# Nanobody mutations against a PqqD family peptide modification chaperone

Target, a PqqD family peptide modification chaperone from a Pseudomonadota bacterium: MEKMTVKISEDVFERLEEDNLKQAEEALAKGMFEVAENLGVLTLIKSGLMTQLNIMGYHIWNKIKESKTVPQLAEEISKDFEVPYETALEDVKVFLKDLIDSGFVIYE

Starting nanobody (numbered sequentially, like the target): EVQLVESGGGVVQPGGSLRLSCVASRITVSSSSMAWYRQTPGNQRDWLATITRRGYTFYADSVKGRFTVSRDNAKNTVYLQMNSLRPEDTALYYCRDEKYDYWGQGTLVTVSS

Here is the predicted structure of the unmutated complex.
């Protein structure tokens, strides 16, 4: 099991998409989860690359700011959303791989 | 076609518990987000809880801590465990398939002393 801490890369610029965040929160309040997940609520920019995170990715991103290992992130997601640990671990790994490959997140 | 059949409703005293079931046919409950709603006469349906395809759960503030949504894939069934029931929980309860927007016919819950 991987024990390295993940952290946000240097020189990552964050832009909160406030209108989309409000729409995602409104959709969640109405039980429209697929609608909420299709909204990009946080834009990340680094070295000419740009990507957007949906509401779930934004949740994980904020946890990364707290110096967490991959198992710690998965455990917190599993508890926050009452999902089996192995499911949360798989989803966290996929999320992190995409951001590490793009240079937004690194192992420390 | 897709059918969602709710059951488990009934009459219960305040503070009591009930478990609702939603049995699906012609869809697999793990292939869609499945949700519970309730409705009182003259009002819109209120969202209560959702379990996503990946098993993540979400709750409306009014029921958080009292209601639990879960799923049994082998029985193709979604559940709503309702605890600490209050008179304002009296309503017709529906399950819904978000992907195809199908609704069940509902099961009535009455919380009354």
């Amino acid at each position: 099991m991987e024990k390295m801490t993940v952290k946000i890369s240097e020189d990552v610029f964050e832009r909160l998409e406030e209108d989309n965040l409000k729409q995602a929160e409104e959709a969640l309040a109405k039980g429209m989860f697929e609608v909420a997940e299709n909204l990009g609520v946080l834009t990340l920019i680094k070295s000419g690359l740009m990507t957007q995170l949906n509401i779930m990715g934004y949740h994980i991103w904020n946890k990364i700011k707290e110096s967490k290992t991959v198992p710690q992130l998965a455990e917190e997601i599993s508890k926050d959303f009452e999902v089996p640990y192995e499911t949360a671990l798989e989803d966290v790994k996929v999320f992190l791989k995409d951001l590490i490959d793009s240079g937004f997140v690194i192992y420390e | 076609e897709v059918q969602l059949v709710e059951s488990g409703g009934g009459v219960v005293q305040p503070g009591g518990s009930l478990r609702l079931s939603c049995v699906a046919s012609r869809i697999t409950v793990s292939s869609s987000s499945m949700a519970w709603y309730r409705q009182t006469p003259g009002n819109q349906r209120d969202w209560l809880a959702t379990i996503t395809r990946r098993g993540y759960t979400f709750y409306a503030d009014s029921v958080k801590g009292r209601f639990t949504v879960s799923r049994d894939n082998a029985k193709n069934t979604v559940y709503l465990q309702m605890n600490s029931l209050r008179p304002e929980d009296t309503a017709l309860y529906y399950c819904r398939d978000e992907k195809y927007d199908y609704w069940g016919q509902g099961t009535l819950v009455t919380v009354s002393s």

All structures and binding outcomes here were computed, and none was measured.

## R54->Y

The R54->Y mutant was set against the starting nanobody, the initial reference, and its predicted binding was far weaker. R54, in CDR2, had formed salt bridges with the target's E90 and D91. Tyrosine has no positive charge to offer this acidic pair, which may be why the mutant had no reliable pose.

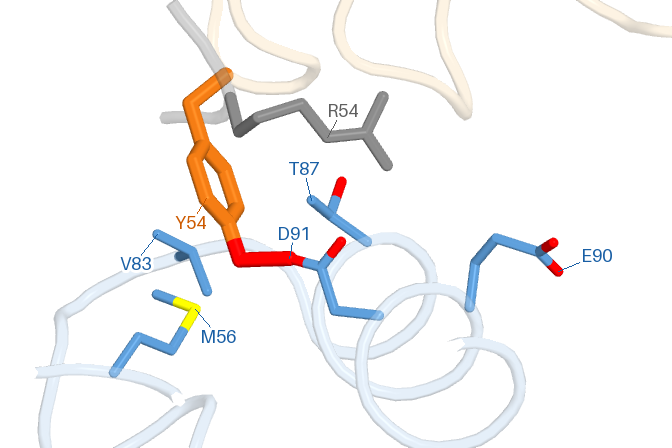
R54->Y near target E90 and D91, with the old side chain in gray, the new one in orange and target residues in blue. Only one of the repeated predictions is pictured each time, with dashes for its possible hydrogen bonds; the text counts only contacts that most of the models share.

## F58->Y

F58->Y was likely a wash for predicted binding, and the reference was kept. Both rings at this CDR2 position packed against the target's F33 and F81. The added hydroxyl seemed to be tolerated but gained no new partner.

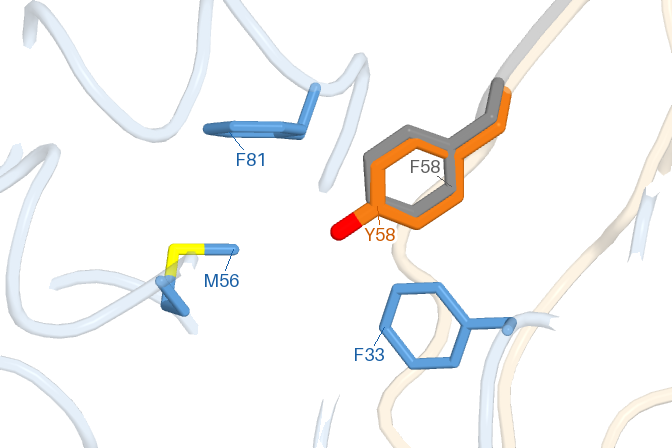
F58->Y beside target F33, M56 and F81.

## Y56->M

Predicted binding after Y56->M fell sharply. In CDR2, Y56 had rested against the target's M56, I77, F81, V83 and D91, and hydrogen-bonded to D91. The mutant could not be placed with confidence. Methionine is hydrophobic, but probably could not replace a flat ring with a polar tip.

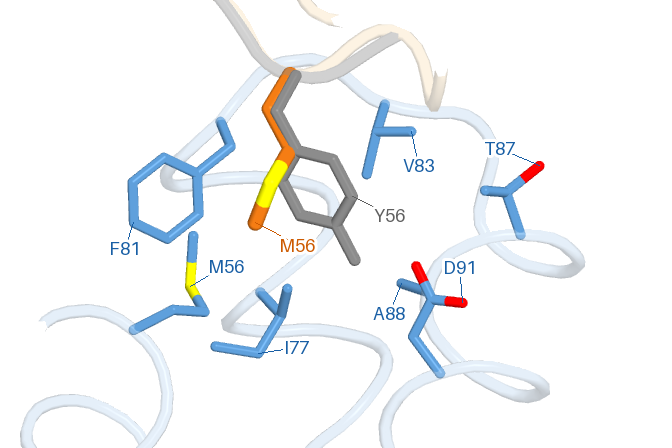
Y56->M, overlaid on the reference pose, among target M56, I77, F81, V83 and D91.

## E98->K

Compared with the reference, the E98->K mutant was predicted to bind much more poorly. E98, in CDR3, had packed against target M32 and E34 and hydrogen-bonded to the backbone of F33 and E34. It also lay near the negative charge of E34, yet reversing its charge left no dependable pose. Lysine may have been too long, and it cannot accept hydrogen bonds from backbone amides.

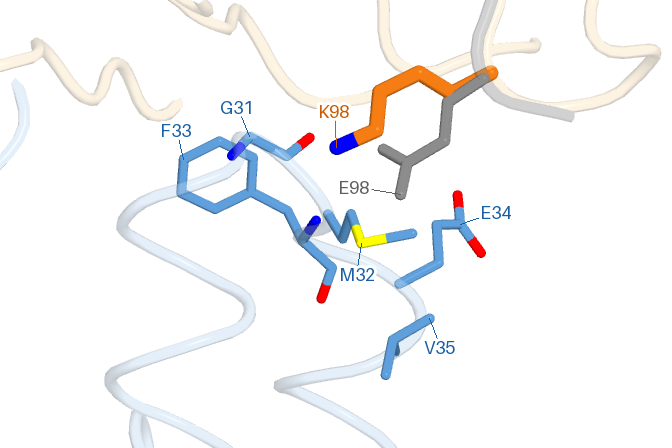
E98->K, overlaid on the reference pose, near target M32, F33 and E34.

## E98->Y

E98->Y was likely a major setback for computed binding. Glutamate's contacts with target M32, F33 and E34 gave way to an uncertain pose. Both a positive and a neutral replacement had now fared poorly, suggesting that a carboxylate or limited bulk mattered more than avoiding the nearby charge.

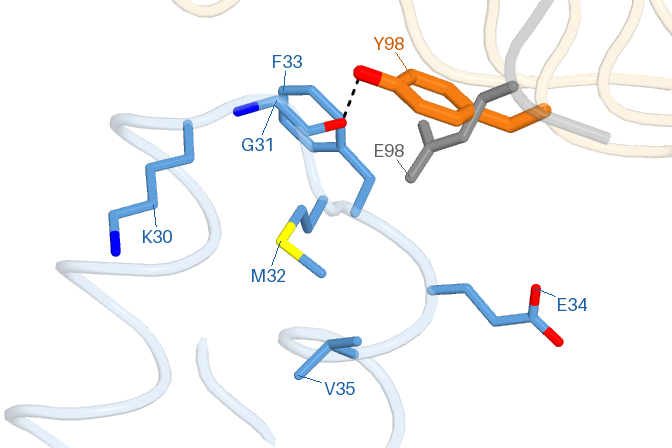
E98->Y near target residues K30 through V35.

## Y56->T

Modelled binding after Y56->T was greatly reduced, and no trustworthy pose emerged. Threonine retains a hydroxyl, but is probably too short to reach target D91 while covering the hydrophobic patch around I77 and F81.

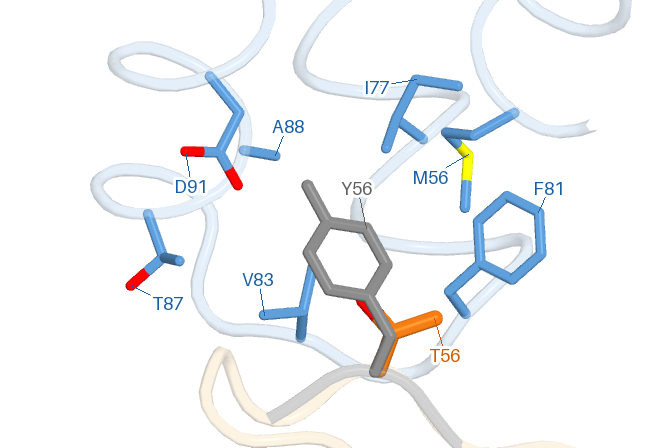
Y56->T, overlaid on the reference pose, among target I77, F81, V83 and D91.

## Y56->I

Against the reference, the Y56->I mutant proved far inferior in predicted binding. Its placement was also unresolved. Isoleucine could in principle suit the target's hydrophobic residues, but it lacks tyrosine's reach and cannot hydrogen-bond to D91.

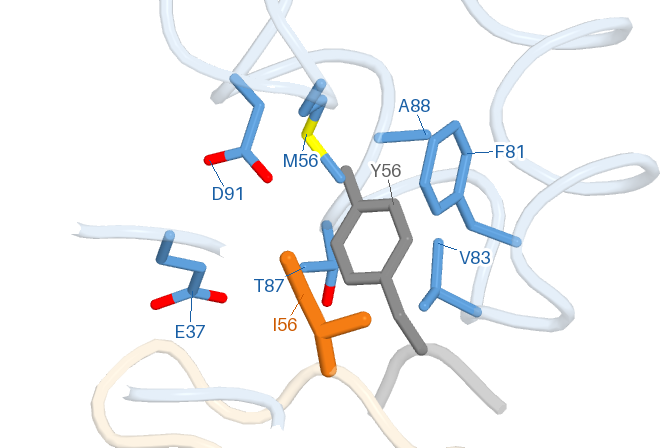
Y56->I near target M56, F81, V83 and D91.

## E98->D

E98->D was likely an improvement in predicted binding, and this mutant became the reference. Aspartate only grazed target G31, F33 and E34, giving up glutamate's packing and backbone hydrogen bonds. The contacts therefore did not explain the gain. A shorter side chain might fit more easily here, which would agree with the poor showing of lysine and tyrosine.

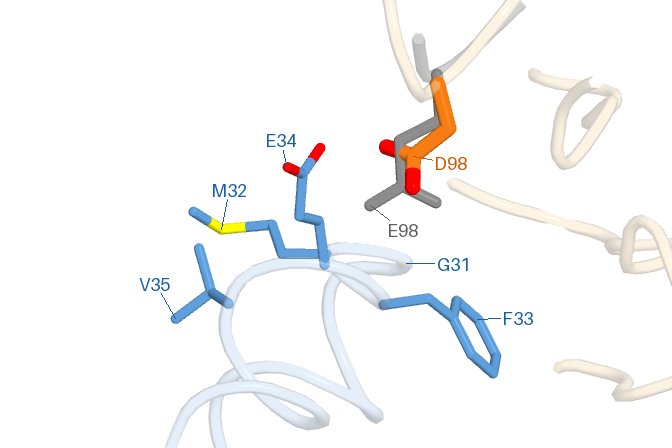
E98->D beside target G31, F33 and E34.

## R54->K

Predicted binding after R54->K was reduced relative to the reference, which now carried D98. Arginine had bridged to both E90 and D91 on the target, whereas the lysine mutant gave no reliable pose. Charge alone seemed insufficient, perhaps because arginine's broad guanidinium group can engage two carboxylates more readily than a single amine can.

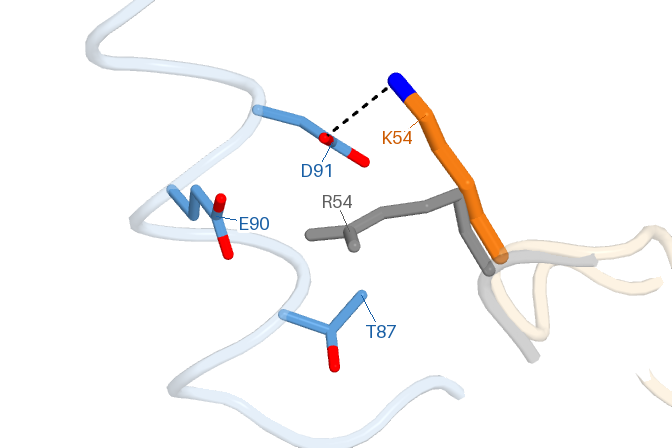
R54->K near target T87, E90 and D91.

## Y59->K

Set against the reference, the Y59->K mutant showed far superior predicted binding. Y59, in CDR2, had made only glancing contact with E82 in a target loop. Lysine formed a salt bridge with that glutamate, plausibly turning an underused position into a charge pair. K59 joined D98 in the reference.

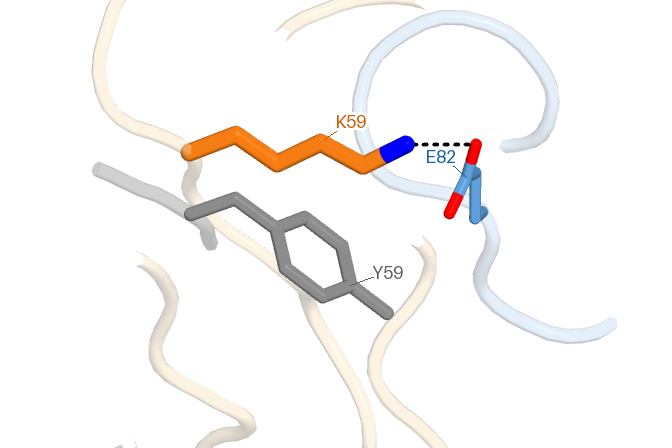
Y59->K beside target E82.

## R54->N

R54->N was likely a severe setback for predicted binding. The salt bridges to target E90 and D91 disappeared, and asparagine merely brushed V83 and T87. A short, neutral amide apparently supplied neither the reach nor the charge that the acidic pair called for.

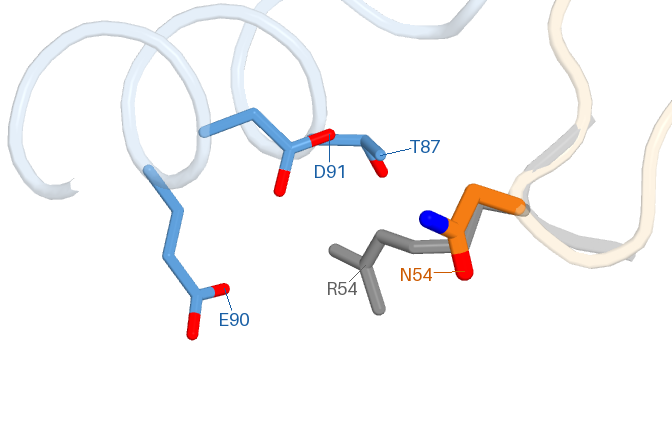
R54->N near target T87, E90 and D91.

## G55->P

Computed binding after G55->P dropped steeply. G55, in CDR2, had lightly touched target F81, E82 and V83. Proline kept those contacts and added a faint one with P84, so lost contacts did not account for the result. Its ring may have restricted a backbone shape that glycine allows, between the important R54 and Y56 side chains.

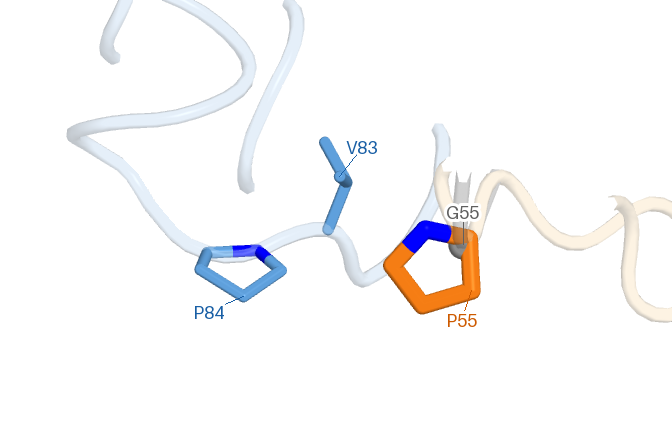
G55->P beside target V83 and P84.

## T57->L

The T57->L mutant was compared with the reference, and its predicted binding was superior. In the reference, this CDR2 threonine had a backbone-to-backbone hydrogen bond with target F81, a further bond to the F81 backbone and one to E82. Leucine kept only the first and packed against E82 instead. Covering the nonpolar part of that glutamate may have been worth more than the hydroxyl's bonds. L57 was carried forward with K59 and D98.

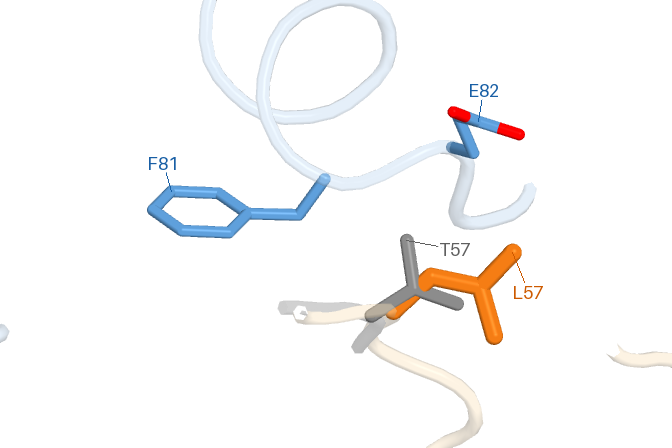
T57->L beside target F81 and E82.

## Y56->L

Y56->L was likely a large step back in modelled binding. Tyrosine's packing and its hydrogen bond to target D91 gave way to a pose that could not be trusted. As with methionine and isoleucine, hydrophobic character alone appeared inadequate.

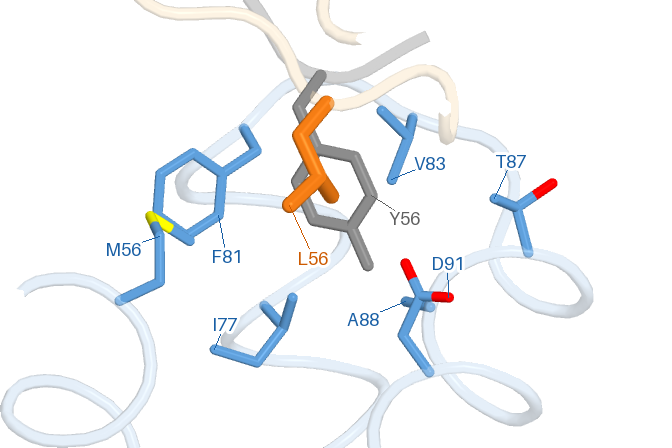
Y56->L among target M56, I77, F81, V83 and D91.

## R54->K with L57, K59 and D98

Predicted binding after R54->K was reduced in this background too. This time the contacts could be read: lysine kept the salt bridge to target D91 but lost the one to E90. That supported the inference that arginine's advantage lay in engaging both acids.

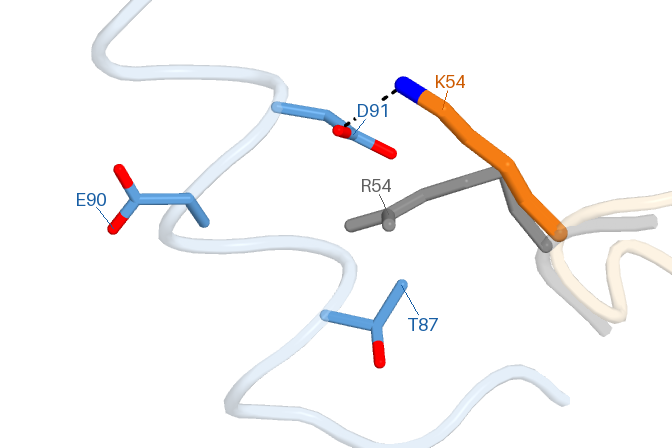
R54->K beside target T87, E90 and D91.

## Y56->H

Measured against the reference in the model, the Y56->H mutant was predicted to bind far less well. Histidine preserved the hydrogen bond to target D91 and the packing on F81 and V83, but no longer packed against the target's M56, I77 or D91. Elsewhere, nanobody R53 gained a salt bridge to target E37, which evidently did not compensate. The smaller ring suggested that the hydrogen bond was insufficient without tyrosine's wider hydrophobic coverage.

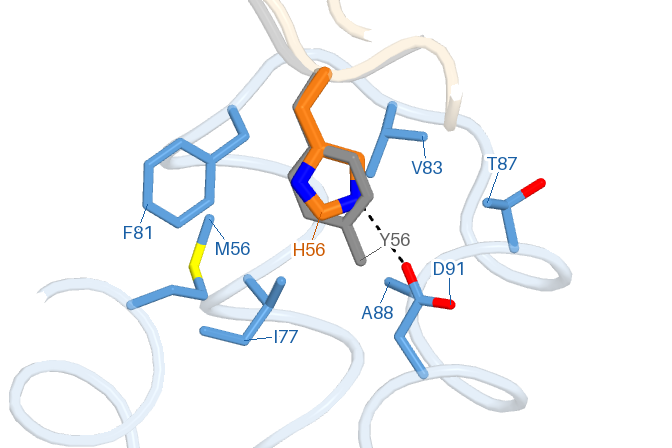
Y56->H among target M56, I77, F81, V83 and D91.

## Final design

The best design combined E98->D, Y59->K and T57->L. It had a confidently modelled interface and was predicted to bind far better than the starting nanobody.

Final sequence: EVQLVESGGGVVQPGGSLRLSCVASRITVSSSSMAWYRQTPGNQRDWLATITRRGYLFKADSVKGRFTVSRDNAKNTVYLQMNSLRPEDTALYYCRDDKYDYWGQGTLVTVSS

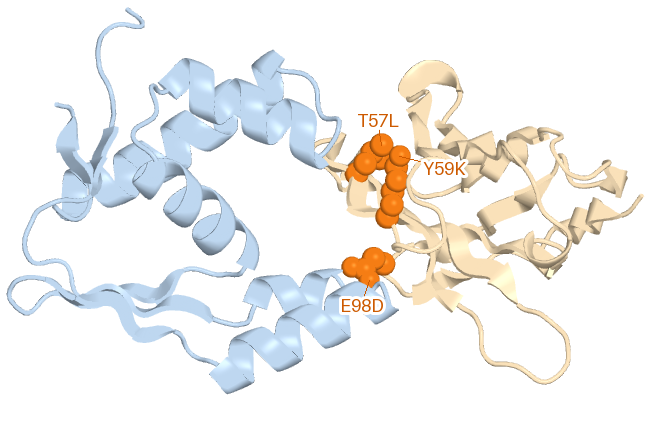
The final complex, with the target in pale blue, the nanobody in pale orange and the side chains that differ from the start as orange spheres.

## What the predictions favored

The predictions favored an interface carried mainly by CDR2. Nanobody position 54 needed arginine to pair with both target E90 and D91; lysine fell short, and neutral replacements cost more. Position 56 needed tyrosine, which covered target M56, I77, F81 and V83 while hydrogen-bonding to D91. Aliphatic side chains, threonine and histidine were all poor substitutes. Between these two positions, glycine was strongly preferred to proline.

Target E82 offered room for gains. Lysine at nanobody position 59 supplied a salt bridge to it, and leucine at 57 packed against it while preserving the backbone bond to target F81. Position 58 accepted either phenylalanine or tyrosine against target F33 and F81.

In CDR3, position 98 favored the short aspartate, although it still lay near the like charge of target E34 in the final model. Lysine and tyrosine were residues to avoid there.

The remaining contacts were never varied, so their preferences stayed unknown. Framework Y37 hydrogen-bonded to the backbone of target K30, framework W47 packed against target A29, K30, G31 and F33, and CDR2 T50 rested on target F33.